User: I have two sequences and want to understand which changes help the binder hold its target. The target is manganese lipoxygenase from leotiomyceta, possibly just one domain of it: MERLSVNPYAVRRLDPRSDALAFRIDDAVAEAVANTTLDGLLEEGRLFLVDHSYLAEYPRSQGKHSAACQAYFYLHPESGQFLPLAIKTNVGADLVYTPADAPTDWLLAKTMFNANDLFFGQMYHLANSHAVAEIVYLTAIRTLSSRHPVLALLNRRKSRTPLPVLRQPAH
The starting binder has 85 residues: SLEELLLEEADDFIDEELPGLDGDFTYYFDGNFLYVYAVDSDGYYYYIIIEIVEDDDVRIVSIVFFKFDPDGNILEPLLIVLVKR

Predicted structure:
Amino acid sequence: MERLSVNPYAVRRLDPRSDALAFRIDDAVAEAVANTTLDGLLEEGRLFLVDHSYLAEYPRSQGKHSAACQAYFYLHPESGQFLPLAIKTNVGADLVYTPADAPTDWLLAKTMFNANDLFFGQMYHLANSHAVAEIVYLTAIRTLSSRHPVLALLNRRKSRTPLPVLRQPAH
Amino acid sequence: SLEELLLEEADDFIDEELPGLDGDFTYYFDGNFLYVYAVDSDGYYYYIIIEIVEDDDVRIVSIVFFKFDPDGNILEPLLIVLVKR
């Protein structure tokens, strides 16, 4: 779990009777990482999925990488530790990364997954109270517009912290 | 510094992805994150979150972007990961 963030609301245990595997990994790779096969983890109720593939439906920047990750996690049989097994990034080719890969490749996959997790967390917070207060204030500026005297008072407020003003380039 | 790098990445993103957006942005730092937001004259809201992840061999820049219309609907989200060596 080093340098990997996972919202618990995005995590789903896979049921061998009702769930299909989202993607496969070689049994040799599963054995190297988790000391058992992918199907073994599934049958033992120790396999979990996080699926951010819905992000593939959003627009992409030309010439930049944008991941819509699907990831497997598993429970360690003795410690009960929640551990990563594989990340499928869905960037271009059908690439799957594991903790057994080169450290830089694995870090890149984890960073792509963390970007998906951050998006998920922000959308979740927009539906709940804490992050909503900041977004609601900014939405209120737009919605209240020039029709509302309360907007004049809200428009005097800056962000929660004093920050420098960033201007667009003058090039 | 990390703050200078984050601001450079924000400027580069805005120049490349939001070239028509003029005006003042409000932003703040929180650890290795930079949060940037702005509202344009038509009432559209822009929210950019930038993280820099480093190890000895690589710098990875993660950018999550939201755009909202004046009614609060989410438009055109972008998720970008850049690798710099």
What surface does the binder cover?

Model: Mostly a greasy face built from the target's helices, with Leu107, Leu108, Thr111, Met112, Ala115, Phe119, Gln122, Met123 and Leu126 at its heart. Two loop stretches border it: one around Tyr58 to Ala67, including Lys64 and His65, and one from Leu166 to Pro169. The binder lays a β-sheet over the helices, while its first helix reaches toward Lys64. Everything here, structures and outcomes alike, is computed rather than measured, so experiments could disagree.

User: Take V39I with I80Y. In the model, the binder's Val39 packs against the target's Arg142, and its Ile80, on the last strand, lies against Ser61 and Lys64. Is the V39I, I80Y variant predicted to bind the target more strongly?

Model: Yes, it is predicted to bind much more strongly, and it becomes the parent. Tyr80 keeps Ser61 and Lys64 and adds Ser66, while Ile39 has no lasting contact. The pose shifts, and the binder's Glu17 loses its salt bridge with Lys64. Tyrosine's larger, partly polar side chain probably suits this mixed patch better than isoleucine, but the two mutations come together, so neither can claim the gain.

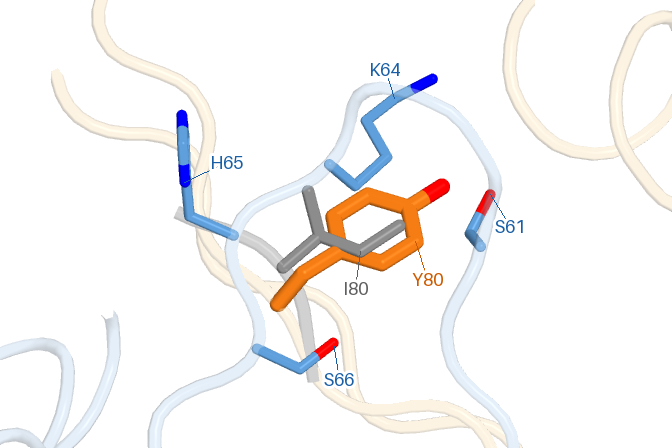
I80Y in close-up, with the old side chain in gray, the new one in orange and the target's Ser61, Lys64, His65 and Ser66 in blue. Each close-up shows one of several predicted models, with close polar atoms joined by dashes; the discussion ignores those that don't recur across predictions.

User: Next, D71E and L78M. Asp71 sits in a binder loop away from the target, and Leu78 packs on the target's Arg60. Does this pair undermine what the parent already does well?

Model: Yes, the prediction is that it undermines it, with weaker binding, so the parent stays. Met78 only grazes Pro59 and Ser61, and Glu71 still touches nothing. The looser fit at position 78 may be the cause, though the pose also moves and the mutations aren't separated.

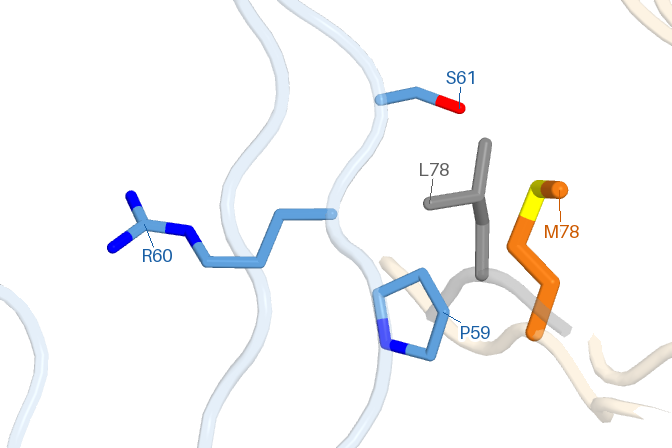
L78M in close-up, with the target's Pro59, Arg60 and Ser61.

User: Sorry for my English, but I want to ask about V81N. Val81 is on the last strand, against the target's Met112. After this mutation, is the binding to the target going down?

Model: Yes, it is predicted to go down, and by a lot. The model no longer settles on a placement it can trust, so Asn81 has no contacts worth reading. A likely reason is that asparagine puts a polar amide where the target offers a nonpolar surface. The parent is unchanged.

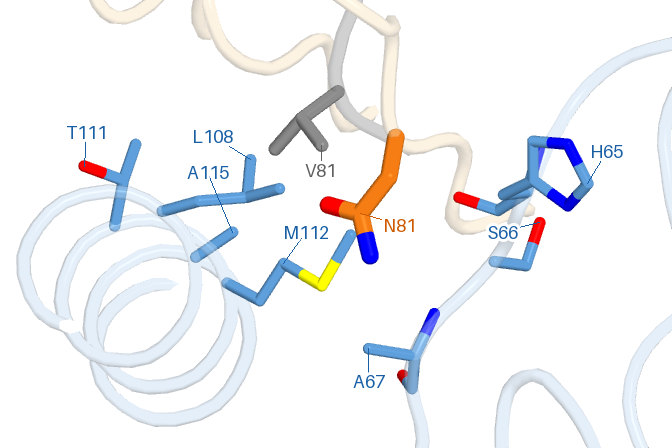
V81N laid onto the earlier design's pose, with the target's His65, Ser66, Ala67, Leu108, Thr111, Met112 and Ala115.

User: And L79V? Leu79 packs on the target's Leu55 and Phe119, and its backbone hydrogen-bonds to Ser66. Is the L79V variant predicted to bind more strongly?

Model: Yes, it is expected to bind more strongly, and it becomes the new parent. Val79 keeps Phe119 and picks up Ala115, but gives up Leu55 and the hydrogen bond to Ser66. The pose shifts: Val81 now packs on His65, while Leu78 leaves Arg60. Perhaps the smaller side chain, still nonpolar, lets the strand sit better on the helices.

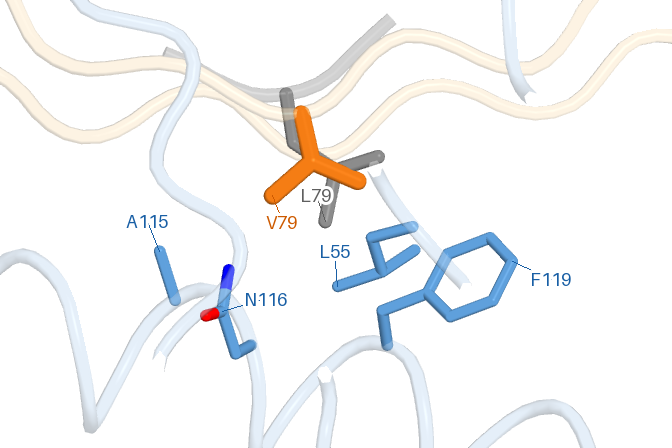
L79V in close-up, with the target's Leu55, Ala115, Asn116 and Phe119.

User: What about T26D? Thr26, on the first strand, makes only slight contact with the target's Leu166. Does this mutation undermine what the parent does well?

Model: No, it is predicted to keep pace, so the parent stays. Asp26 lightly touches Thr143, Ala152 and Leu154 in a shifted pose. Little rests on this position before or after, which fits a level result.

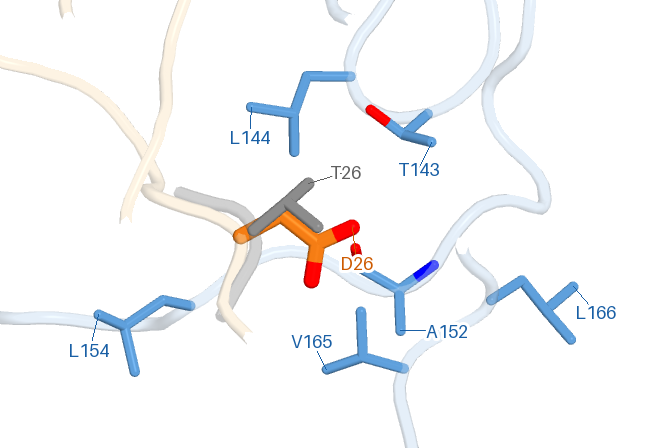
T26D, with the old binder laid onto the new pose and the target's Thr143, Leu144, Ala152, Leu154, Val165 and Leu166.

User: Now T26D again, this time with D56G. Asp56 is in a loop and has no steady contact with the target. After these mutations, is the binding going down?

Model: Yes, it is predicted to go down, and the parent stays. Neither Asp26 nor Gly56 holds a target residue, and nearby Val53 loses Thr111. Since T26D alone comes out level, suspicion falls on D56G, perhaps because glycine loosens the loop. D56G is never seen by itself, though.

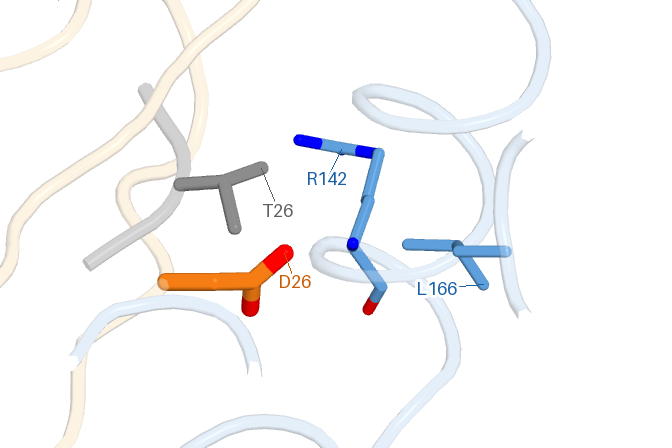
T26D in the design that also carries D56G, with the target's Arg142 and Leu166.

User: Consider E16D with L78I. Glu16, on the helix, forms a salt bridge with the target's Lys64, and Leu78 now packs on Pro59. Is this variant predicted to bind more strongly?

Model: No, it is predicted to bind far more weakly, so the parent is kept. The pose moves, and both contacts vanish: Asp16 no longer pairs with Lys64, and Ile78 holds nothing steadily. Aspartate keeps the charge but is shorter, which may leave it out of reach. How much each mutation costs can't be told.

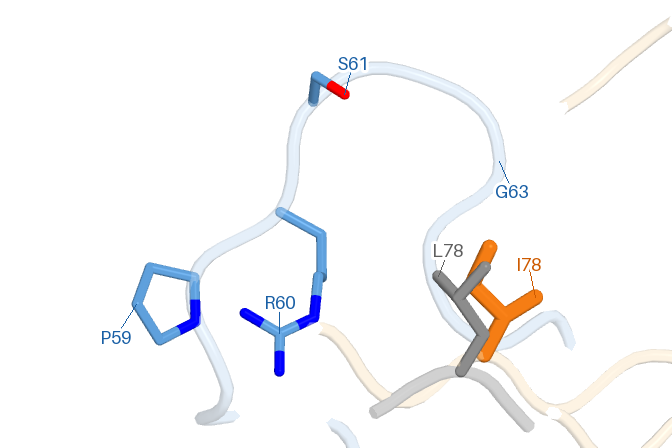
L78I in close-up, with the target's Pro59, Arg60, Ser61 and Gly63.

User: Does F25I with T26D undermine the parent? Phe25 packs on the target's Pro169 and shares a backbone-to-backbone hydrogen bond with Arg167, while Thr26 brushes Leu166.

Model: No, it is predicted to keep pace, though not to improve on the parent, which stays. Ile25 and Asp26 both lack steady contacts. The contacts alone would suggest a loss, so they don't explain the level result.

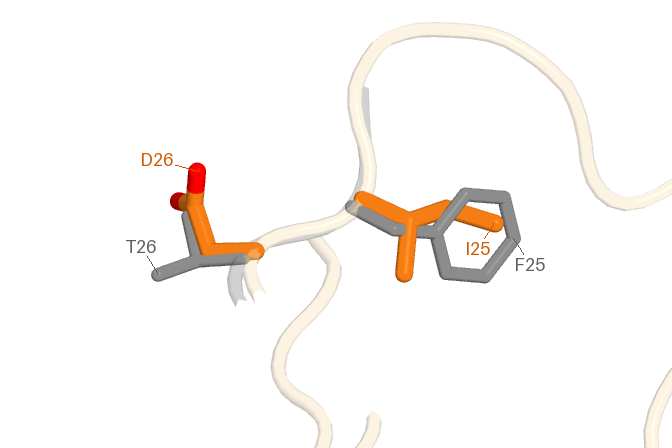
F25I and T26D, with the old binder laid onto the new pose and no target residue close enough to draw.

User: Sorry if I ask it badly: after Y47N, is the binding going down? Tyr47, on the third strand, packs on the target's Gln122 and hydrogen-bonds to it.

Model: Yes, it is predicted to go down sharply. Asn47 has no steady contact and the pose shifts. Asparagine is polar too, but it is smaller and has no aromatic ring to lay against Gln122, which is probably what is missed. The parent remains.

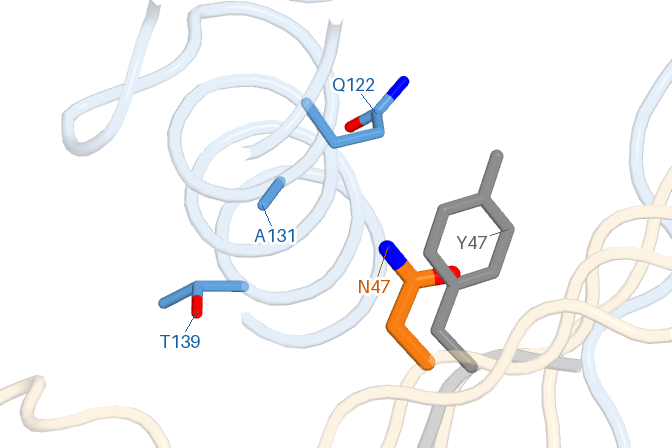
Y47N in close-up, with the target's Gln122, Ala131 and Thr139.

User: Then F68L. Phe68, on the fourth strand, packs on the target's Leu126 and Ile135. Is the F68L variant predicted to bind more strongly?

Model: No, it is predicted to bind more weakly, and the parent stands. Leu68 reaches neither residue steadily, and neighboring Phe66 loses Met123. Leucine is just as greasy but smaller than phenylalanine, so it may not fill the space.

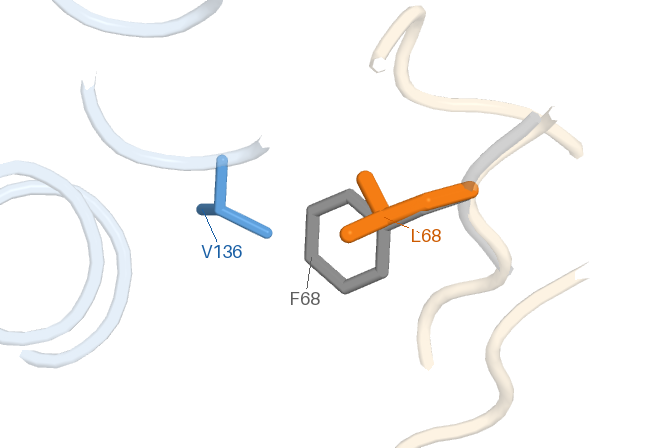
F68L, with the old binder laid onto the new pose and the target's Val136.

User: Does E54R undermine what the parent does well? Glu54 hydrogen-bonds to the target's Arg3 through its backbone.

Model: Yes, the model has it badly undermined, with far weaker binding. Arg54 loses the link to Arg3, Val53 loses Thr111, and the pose shifts. Placing a positive side chain near the target's own arginine probably invites repulsion. The parent stays.

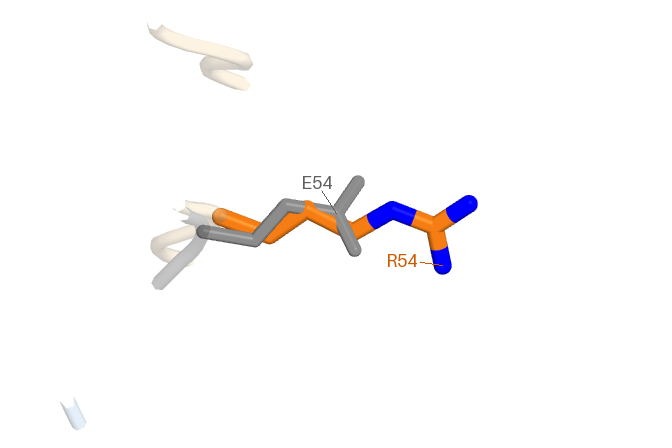
E54R, with the old binder laid onto the new pose and no target residue close enough to draw.

User: Back to position 47, with Y47D. Tyr47 still has its packing and hydrogen bond on Gln122. After this mutation, is the binding going down?

Model: Yes, a large drop is predicted, and the parent is kept. Asp47 barely meets Gln122. In the shifted pose, Glu17 pairs with Lys64, Tyr27 packs on Leu166 and Phe33 on Leu118, but Val53 loses Thr111, Val58 loses Thr104 and Val81 loses His65. As with asparagine, a small polar side chain seems unable to replace the tyrosine ring.

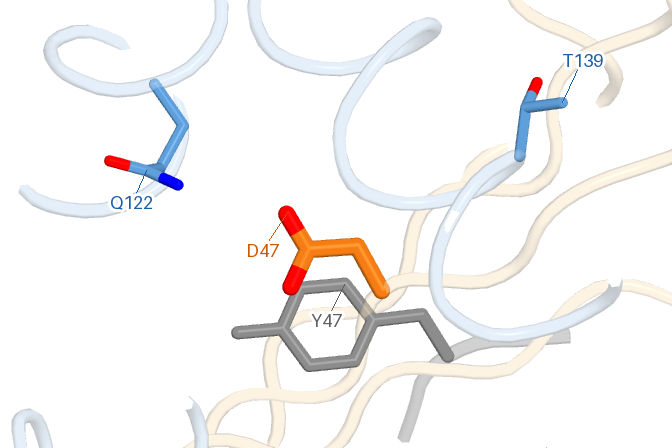
Y47D in close-up, with the target's Gln122 and Thr139.

User: How about A10L with Y28E? Ala10, on the helix, has no steady target contact, and Tyr28, on the first strand, only skims Thr143. Is this variant predicted to bind more strongly?

Model: No, it is predicted to be comparable, so the parent stays. Neither Leu10 nor Glu28 makes a steady contact, and Val81 loses His65. Both positions contribute little to begin with, which fits the result.

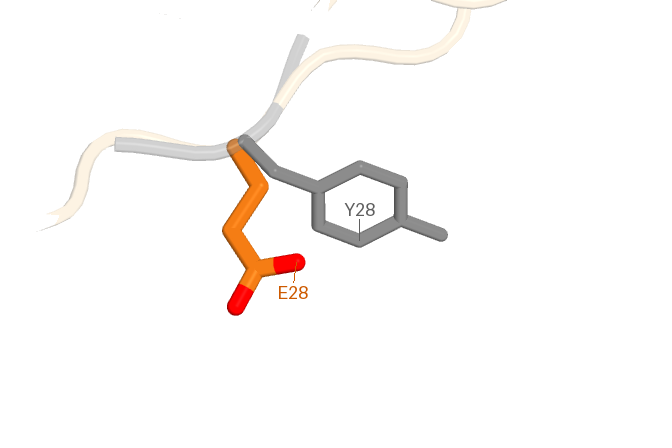
Y28E in the design that also carries A10L, with the old binder laid onto the new pose and no target residue close enough to draw.

User: Does F25I alone undermine the parent, given Phe25's packing on Pro169 and its backbone hydrogen bond with Arg167?

Model: No, it is predicted to keep pace, and the parent is unchanged. Ile25 loses both contacts, just as it does alongside T26D. This edge contact therefore seems dispensable in the model, though the contacts don't show what makes up for it.

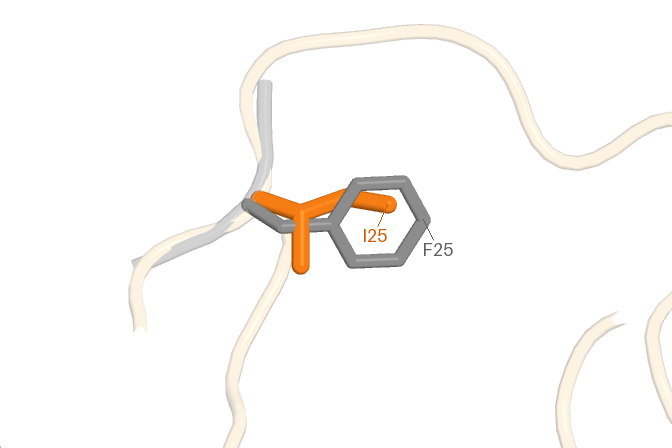
F25I, with the old binder laid onto the new pose and no target residue close enough to draw.

User: And Y28E with D71E? Tyr28 skims Thr143, and Asp71 touches nothing on the target. After these mutations, is the binding going down?

Model: No, it is predicted to stay level, so the parent is kept. Glu28 now forms a salt bridge with the target's Arg142, a natural match of charges, while Glu71 stays free of the target. The pose shifts too, and the new bridge brings no predicted gain overall.

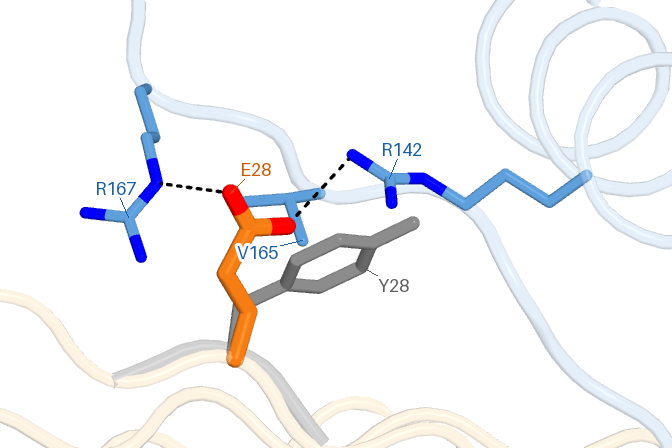
Y28E in the design that also carries D71E, with the old binder laid onto the new pose and the target's Arg142, Val165 and Arg167.

User: So which design is the best overall?

Model: The parent carrying V39I, I80Y and L79V, predicted to bind much more strongly than the starting binder. Its sequence is: SLEELLLEEADDFIDEELPGLDGDFTYYFDGNFLYVYAIDSDGYYYYIIIEIVEDDDVRIVSIVFFKFDPDGNILEPLVYVLVKR

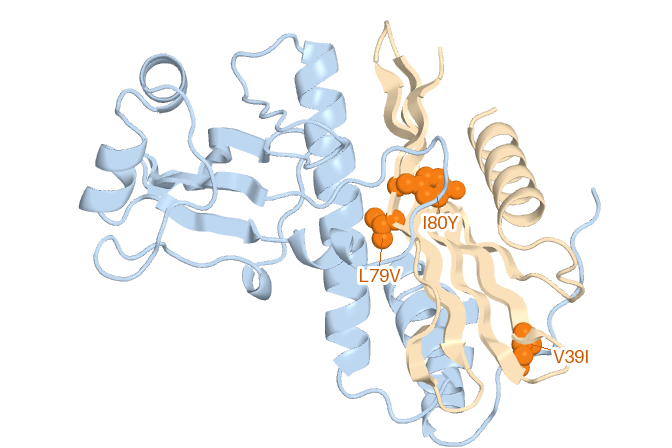
The whole final complex, with the target in pale blue, the binder in pale orange and the side chains that differ from the start as orange spheres.

User: What does this target want from a binder, then?

Model: The predictions favor a nonpolar sheet over the target's helices. Val58, Ile60, Val64, Phe66 and Phe68 carry much of that contact, and at 68 the full size of phenylalanine seems to matter. On the last strand, Val81 should stay nonpolar, valine does better than leucine at 79, and tyrosine at 80 looks suited to the Ser61, Lys64 and Ser66 patch, though its benefit is never separated from V39I.

Tyr47 needs to keep its aromatic ring against Gln122, since both small polar replacements fare far worse. At 54, avoid a positive charge near Arg3. Leucine at 78 and glutamate at 16, facing Lys64, look worth keeping, but their replacements are tested only in combination. The same doubt covers glycine at 56.

The edge near the target's Leu166 to Pro169 is more forgiving: changes at 25, 26 and 28 can leave predicted binding level, even when contacts disappear or a salt bridge forms. The predictions therefore favor protecting the greasy center and Tyr47 first, and expecting less from the rim.